User: The target is a PKD domain-containing protein from Nocardioidaceae.

Target sequence: MTPGLVLTALRRIGLPALEAHTQPADKTLVNFATIFYTDPQPFARTLTLLGRRVQVQARPASYTWHYGDGTSTTTATPGAPYPAKDVTHSYTDAHITVQASVDATYTARFRVGNGGWQDIADTVTITGPGSALRISEATAVLSGDY

Starting antibody Fv: VH: QVQLQESGPGLVKPSETLSLTCTVSGFSVSDYNWHWVRQAPGKGLEWLGVILQDETTYYNTPFTSRLTISVDTSKNQFSLKLSSVTAADTAVYYCAREDDSGALHWGQGTLVTVSS VL: EIVLTQSPDFQSVTPKEKVTITCRASQSVSKKLHWYQQKPDQSPKLLIKHASELESGIPSRFSGSGSGTDFTLTINSLEAEDAATYYCQQSYKYPYTFGQGTKLEIK

Modelled complex:
């Protein structure tokens, strides 16, 4: 049982894709610090590989944000909703709709039967789906924030 | 052969804690992910939460403040505690094992009635 | 949260007919979609896993298809014992969710 065989099985199973969430949702303003976050989930399954029971665990270790305007950043955190501002992005062009997304890079480990846990050196990056975000010109907002 | 058997009180008073145990035979409780699902009388299935092989838990959003799922490896059991119950928590409660595809294999279910 | 919408909610059917039940997901769940049968006063019973894989011991008149957002459970030549409520369930991400159910009755 090799790390490569287990990694191939993980790719066949398919690790979860993460959705990019924004605040404000669906629509934001040009030059406004839009908050980005996602809801990462650990992954665990018990498989049979080559007649052996194999426990596999994977978790997101980093996040690559594609803001849909040609820019991207990579963070170690999944962001958080208001009042946190761990991951933010400001758009400079109004009257457009972008497709924002986040890619998750997973690290994984496995064990065979009752053996010890083994880390898998290679990572798996899962591309996230696009979320539409409308960029409008600045107007007075009801709350007066940002 | 794997069997899942729910056990616990059938009647719980409002505001108290509902406590259920699932006894596992045929597998070690430490080898799989284990779920709780409930079904109110005449209603559909509602996923409550899961405990993973490493005892990490995930709870459905409405239950995050009231639900605790735990394992007892020495007894080969996992359990559910739901605090501050109301009549809306009256349901049949099922424990389940997750297979390699993510599908669920269900216990027999146990009815819990929340009533004064 | 991924919402699963089944159609129809209820169907009264004649034995030997072909029955089709659909499940539509609010976002892609790939093939991580499973079907259960639940008879009155019984636990749900796994029929189809991974969209189309028939569970051991389930009659071959049951089949499943689909990927992404649109899934179908088919019962070819309905038997009287197939009167039950049918649920789809996704295991793509937590929280796991179920369709609202489809109740089949025999005419």
């Amino acid at each position: 049982m090799t790390p490569g065989l287990v990694l191939t099985a993980l790719r066949r199973i398919g690790l979860p894709a993460l959705e990019a969430h924004t605040q404000p949702a669906d629509k934001t303003l040009v030059n406004f610090a839009t908050i980005f976050y996602t809801d990462p989930q650990p992954f665990a399954r018990t498989l049979t590989l080559l007649g052996r029971r194999v426990q596999v665990q994977a978790r997101p270790a980093s996040y690559t944000w594609h803001y849909g305007d040609g820019t991207s950043t990579t963070t170690a955190t999944p962001g958080a909703p208001y009042p946190a501002k761990d991951v933010t992005h400001s758009y400079t062009d109004a009257h457009i709709t972008v497709q924002a997304s986040v890619d998750a890079t997973y690290t994984a480990r496995f064990r065979v039967g009752n053996g010890g846990w083994q880390d898998i050196a290679d990572t798996v990056t899962i591309t996230g789906p696009g979320s539409a975000l409308r960029i409008s010109e600045a107007t007075a907002v009801l709350s007066g924030d940002y | 052969q794997v069997q899942l058997q729910e056990s616990g009180p059938g009647l719980v008073k409002p505001s108290e804690t509902l406590s259920l145990t699932c006894t596992v035979s045929g597998f070690s409780v430490s080898d799989y992910n284990w779920h709780w699902v409930r079904q109110a009388p005449g209603k559909g299935l509602e996923w409550l939460g899961v405990i993973l092989q490493d005892e990490t838990t995930y709870y459905n959003t409405p239950f995050t403040s009231r639900l605790t799922i735990s394992v007892d490896t020495s007894k080969n059991q996992f359990s559910l505690k739901l605090s501050s119950v109301t009549a809306a928590d009256t349901a049949v409660y099922y424990c389940a094992r997750e297979d390699d595809s993510g599908a669920l294999h269900w216990g027999q279910g146990t009815l819990v009635t929340v009533s004064s | 949260e991924i919402v699963l919408t089944q159609s129809p909610d209820f169907q009264s059917v004649t034995p030997k007919e072909k029955v089709t039940i659909t499940c539509r997901a609010s976002q892609s769940v790939s093939k991580k979609l499973h079907w259960y049968q639940q008879k009155p006063d019984q636990s749900p019973k796994l029929l189809i896993k991974h969209a189309s894989e028939l569970e051991s011991g389930i009659p071959s008149r049951f089949s499943g298809s689909g990927s992404g957002t649109d899934f179908t459970l088919t019962i070819n030549s309905l038997e009287a014992e197939d009167a039950a409520t049918y649920y789809c369930q996704q295991s793509y991400k937590y929280p796991y969710t179920f369709g609202q159910g489809t109740k089949l009755e025999i005419k």

Advisor: All structures and binding effects here are model predictions, so experiments might show something different.

User: Numbering each chain sequentially, with H: for heavy, L: for light and no prefix for the target, what does L:K32N do in the first round?

Advisor: L:K32, in CDR-L1, hydrogen-bonds to the G14 backbone and sits near the like-charged R45. The mutation is computed to be strongly unfavorable. No reliable binding pose emerges; asparagine may be too short to reach G14.

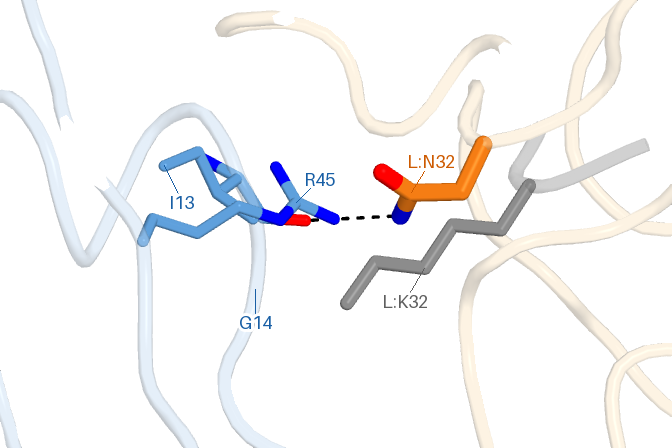
L:K32N near I13, G14 and R45, with the old side chain gray, the new one orange and target residues blue. Dashes in these pictures mark polar contacts in a single prediction; some don't hold up in repeat predictions, and the text doesn't count them.

User: What about L:Y94G?

Advisor: L:Y94, in CDR-L3, rests against Q41 and hydrogen-bonds to it through its own backbone. Glycine is computed to be highly unfavorable. The complex becomes uncertain, perhaps because glycine removes the packing and loosens the loop.

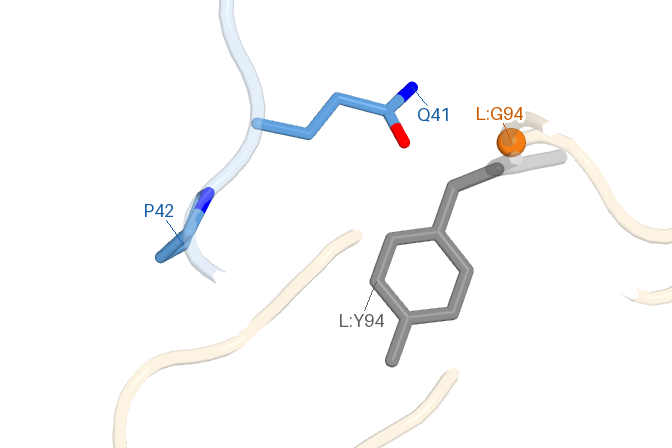
L:Y94G laid onto the earlier pose, beside Q41 and P42.

User: And L:Y94H?

Advisor: This replaces the same tyrosine against Q41, and is also computed to be strongly unfavorable. The antibody again has no dependable placement, suggesting that a smaller, more polar ring cannot stand in for tyrosine.

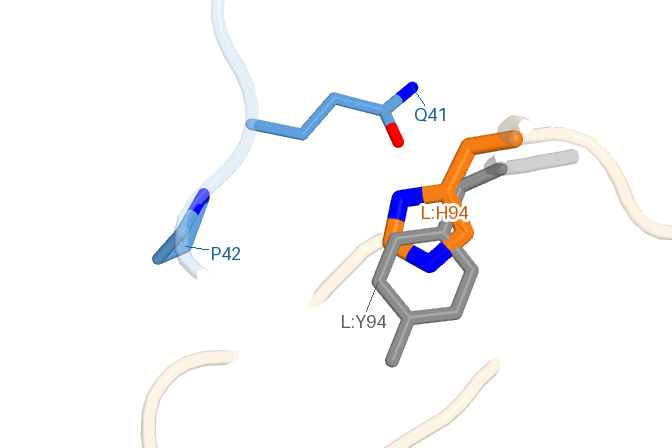
L:Y94H overlaid on the earlier pose, with Q41 and P42.

User: How does H:Q53H fare?

Advisor: H:Q53, in CDR-H2, lies against Q55 and hydrogen-bonds to it, T46 and the R45 backbone. Histidine is computed to be unfavorable by a wide margin. No trustworthy pose results; its ring may break those bonds without enough packing in return.

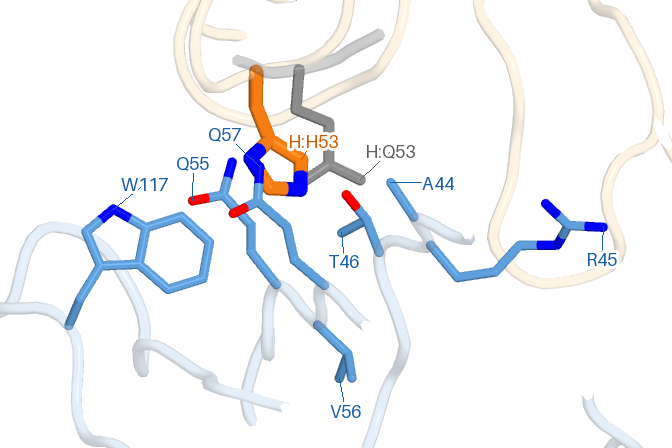
H:Q53H among A44, R45, T46 and Q55.

User: What happens with H:Y58V?

Advisor: H:Y58, in CDR-H2, touches Q41 and P42 and hydrogen-bonds to the P40 backbone. Valine is computed to be favorable, and this variant becomes the current lead. H:V58 keeps only the P42 contact, while H:T56 now meets P42, H:D31 leans on R53 and L:K32 bonds to the I13 backbone. A compact nonpolar group probably suits the proline ring and lets neighbors settle closer.

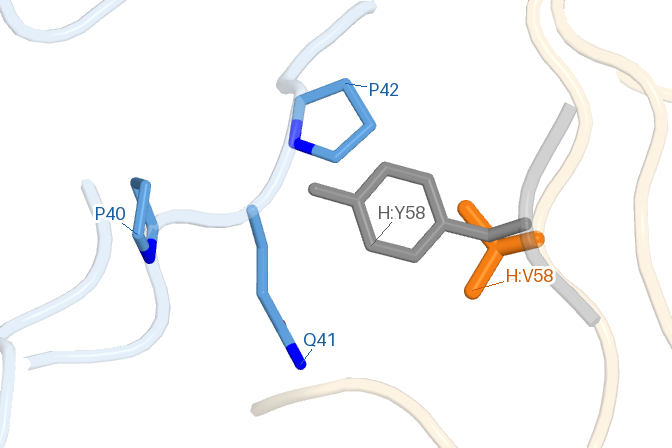
H:Y58V beside P40, Q41 and P42.

User: What does H:D54V do?

Advisor: H:D54 only grazes Q57. Its replacement is computed to be neutral, so the current lead stands. Valine finds no lasting partner, suggesting this side chain contributes little. H:N33 gains packing with A44 and H:E55 a salt bridge with R109, without net benefit.

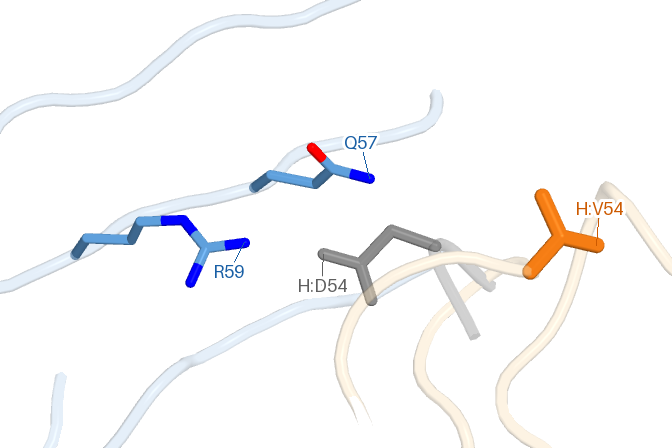
H:D54V with Q57 and R59.

User: How about L:K32L?

Advisor: In the current lead, the lysine bonds to the I13 and G14 backbones. Leucine is computed to make little difference and is not kept. It brushes both residues, while L:S91 gains a hydrogen bond to R45, L:Y92 engages P16 and A17, and L:K93 loses a salt bridge with E19. Lysine's charge thus seems dispensable. Leucine's nonpolar bulk may offer something asparagine lacks, though their backgrounds differ.

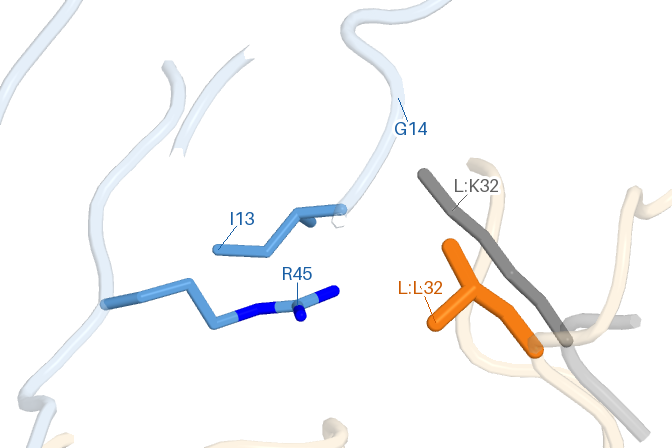
L:K32L near I13, G14 and R45.

User: And H:G102D?

Advisor: H:G102, in CDR-H3, makes marginal contact with R45. Aspartate here is computed to be very unfavorable. It forms a salt bridge with R45, but the hydrogen bonds from H:Q53 to the R45 backbone and L:K32 to G14 disappear. Fitting a side chain here plausibly disturbs more than the charge pair repays.

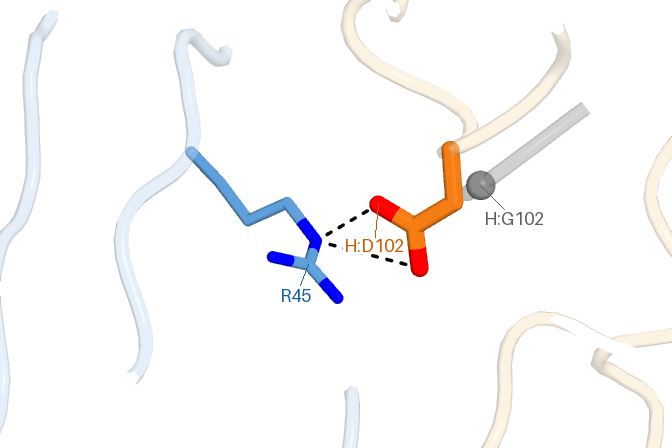
H:G102D next to R45.

User: What comes of L:Y92F?

Advisor: L:Y92, in CDR-L3, lightly touches A17. Removing its hydroxyl is computed to be unfavorable. Phenylalanine skims P16, and H:D100 loses its packing with L47, although H:T56 bonds to R59 and L:Y94 reaches P42. These mixed shifts do not clearly explain the result.

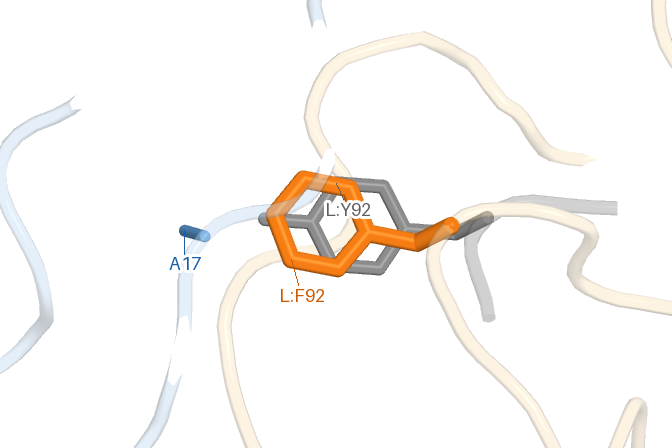
L:Y92F beside A17.

User: What about H:Q53F?

Advisor: The glutamine sits against A44 and Q55, with hydrogen bonds to T46, Q55 and the R45 backbone. Phenylalanine is computed to be favorable and joins H:Y58V in the current lead. Its ring nestles among A44, R45, Q55, Q57 and W117. New hydrogen bonds link the H:D31 backbone to Q55 and H:D54 to Q57, though L:K32 comes near the like-charged R45. Broad nonpolar packing apparently outweighs the lost bonds, as the smaller, more polar histidine's may not.

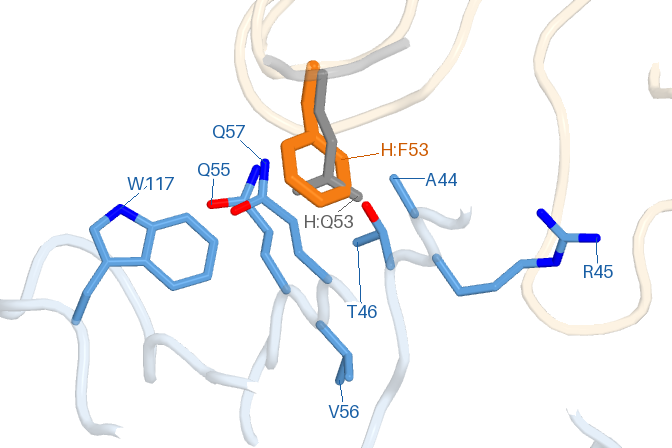
H:Q53F among A44, R45, Q55, Q57 and W117.

User: How does H:V58T compare?

Advisor: H:V58 rests on P42. The swap is computed to be unfavorable. Threonine hardly reaches the proline; since its shape resembles valine's, the likely cost is a hydroxyl where a methyl fits better.

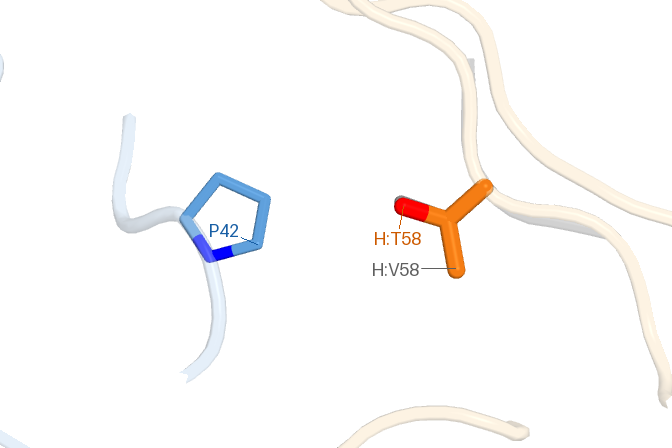
H:V58T next to P42.

User: And H:T56N?

Advisor: H:T56 also lies against P42. This round is computed to be neutral, leaving the current lead unchanged. Asparagine holds no stable contact and L:Y96 loses a hydrogen bond to R45, so neither interaction appears decisive.

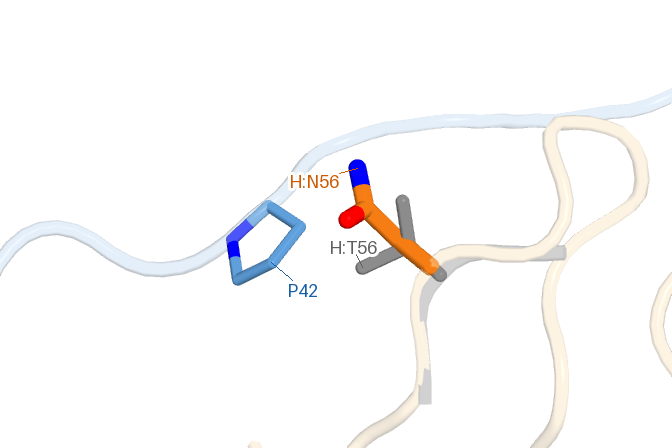
H:T56N near P42.

User: What does H:F53T do?

Advisor: H:F53 spans A44, R45, Q55, Q57 and W117. Threonine is computed to be sharply unfavorable. Only glancing contacts with A44, Q55 and Q57 remain there, and added packing by H:D54, L:K93 and L:Y94 does not compensate. Threonine is probably too small to cover this patch.

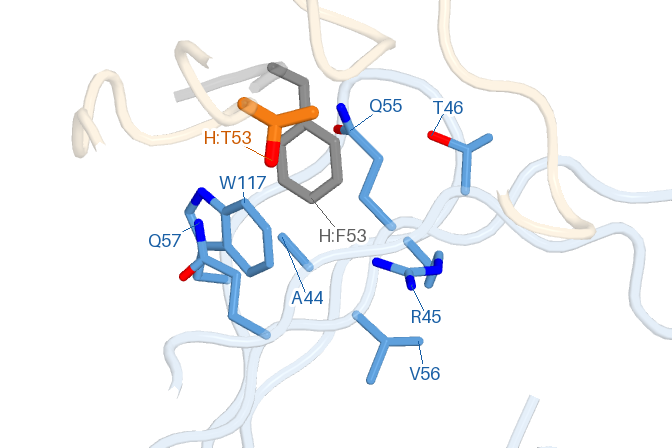
H:F53T with A44, R45, Q55, Q57 and W117.

User: What happens with H:D54T?

Advisor: H:D54 now hydrogen-bonds to Q57. The variant is computed to be about level with the current lead, which stays. Threonine just brushes Q57, H:F53 loses its Q57 contact and L:Y96 its bond to R45. As with valine, the position seems tolerant.

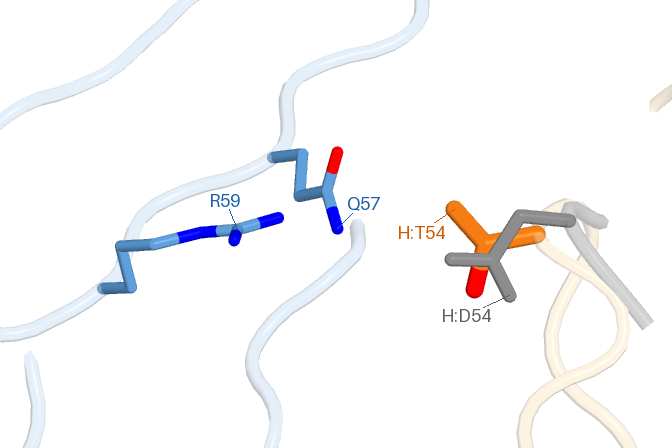
H:D54T beside Q57 and R59.

User: How about H:S101I?

Advisor: H:S101, in CDR-H3, has no persistent target contact. Isoleucine is computed to be favorable and is carried into the current lead. It packs against I13, and neighboring H:D100 gains a salt bridge with R12, while H:L52 leaves P42. The hydrophobic pairing likely anchors the loop on this target helix.

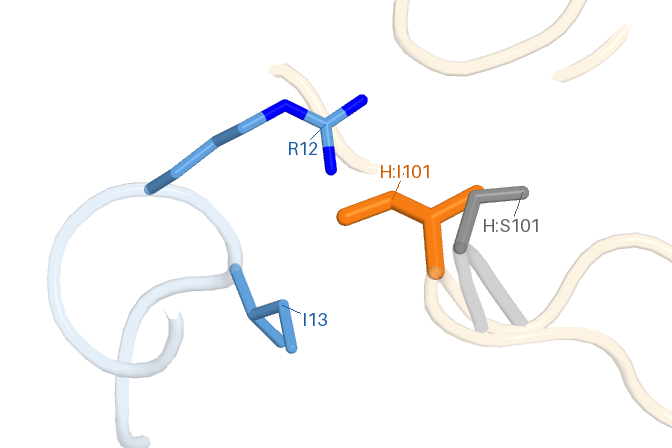
H:S101I near R12 and I13.

User: And H:S30G?

Advisor: H:S30, in CDR-H1, bonds to Q55 through its backbone. The effect is computed to be neutral, and serine stays. Glycine makes the same bond, which presumably needs no side chain.

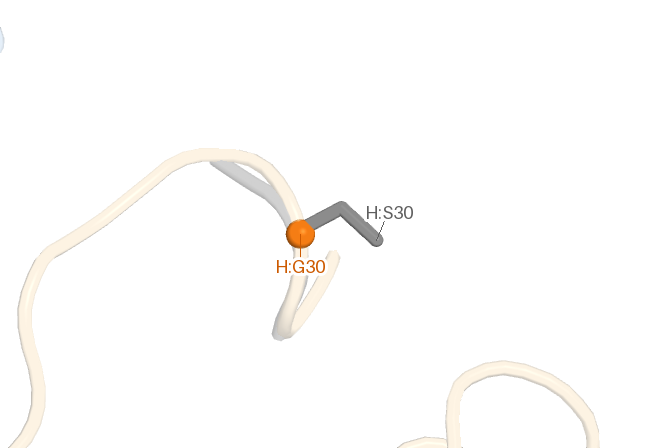
H:S30G, with no target residue close enough to draw.

User: What does H:D31E do?

Advisor: H:D31 packs and forms a salt bridge with R53, while its backbone bonds to T46 and Q55. Glutamate is computed to be roughly equivalent and is not adopted. All these contacts persist, suggesting that either acid can reach the flexible arginine.

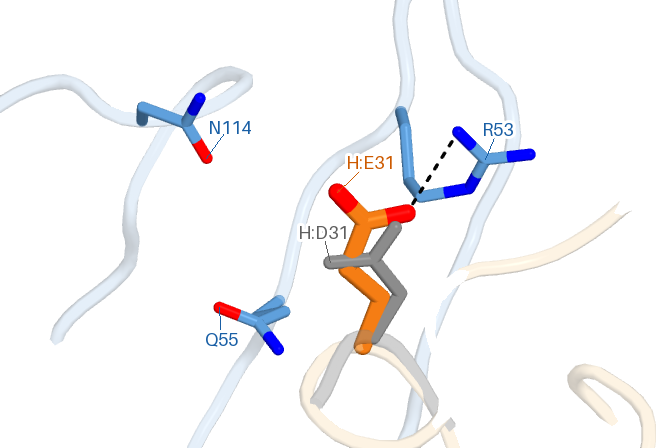
H:D31E with R53, Q55 and N114.

User: Which design ranks highest overall?

Advisor: The one carrying H:Y58V, H:Q53F and H:S101I. It is computed to be far more favorable than the start, with a confidently predicted interface.

Its sequence: VH: QVQLQESGPGLVKPSETLSLTCTVSGFSVSDYNWHWVRQAPGKGLEWLGVILFDETTVYNTPFTSRLTISVDTSKNQFSLKLSSVTAADTAVYYCAREDDIGALHWGQGTLVTVSS VL: EIVLTQSPDFQSVTPKEKVTITCRASQSVSKKLHWYQQKPDQSPKLLIKHASELESGIPSRFSGSGSGTDFTLTINSLEAEDAATYYCQQSYKYPYTFGQGTKLEIK

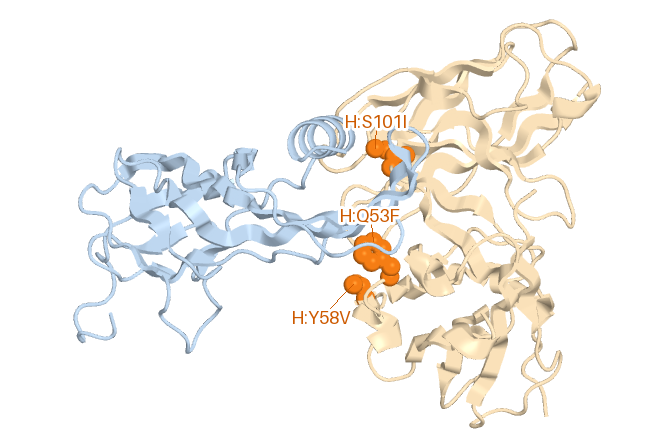
The whole final complex, with the target pale blue, the binder pale orange and side chains differing from the start as orange spheres.

User: What does this target want from a binder?

Advisor: The predictions favor nonpolar side chains sized to three patches: an aromatic ring at H:53 against the strand residues A44, R45, Q55 and Q57 and nearby W117, a compact valine at H:58 on P42, and isoleucine at H:101 on I13. They also favor keeping L:Y94 against Q41, L:Y92 by A17 and glycine at H:102.

Around these, acids pair with target arginines: H:D31 with R53, H:E98 with R45, and H:D100 and L:E53 with R12, though no round removes those charges. H:30, H:54 and H:56 tolerate the substitutions tried, H:31 takes either acid, and L:32 accepts lysine or leucine.

The predictions argue against histidine or threonine at H:53, threonine at H:58, asparagine at L:32, phenylalanine at L:92, glycine or histidine at L:94, and aspartate at H:102, even though it adds a salt bridge.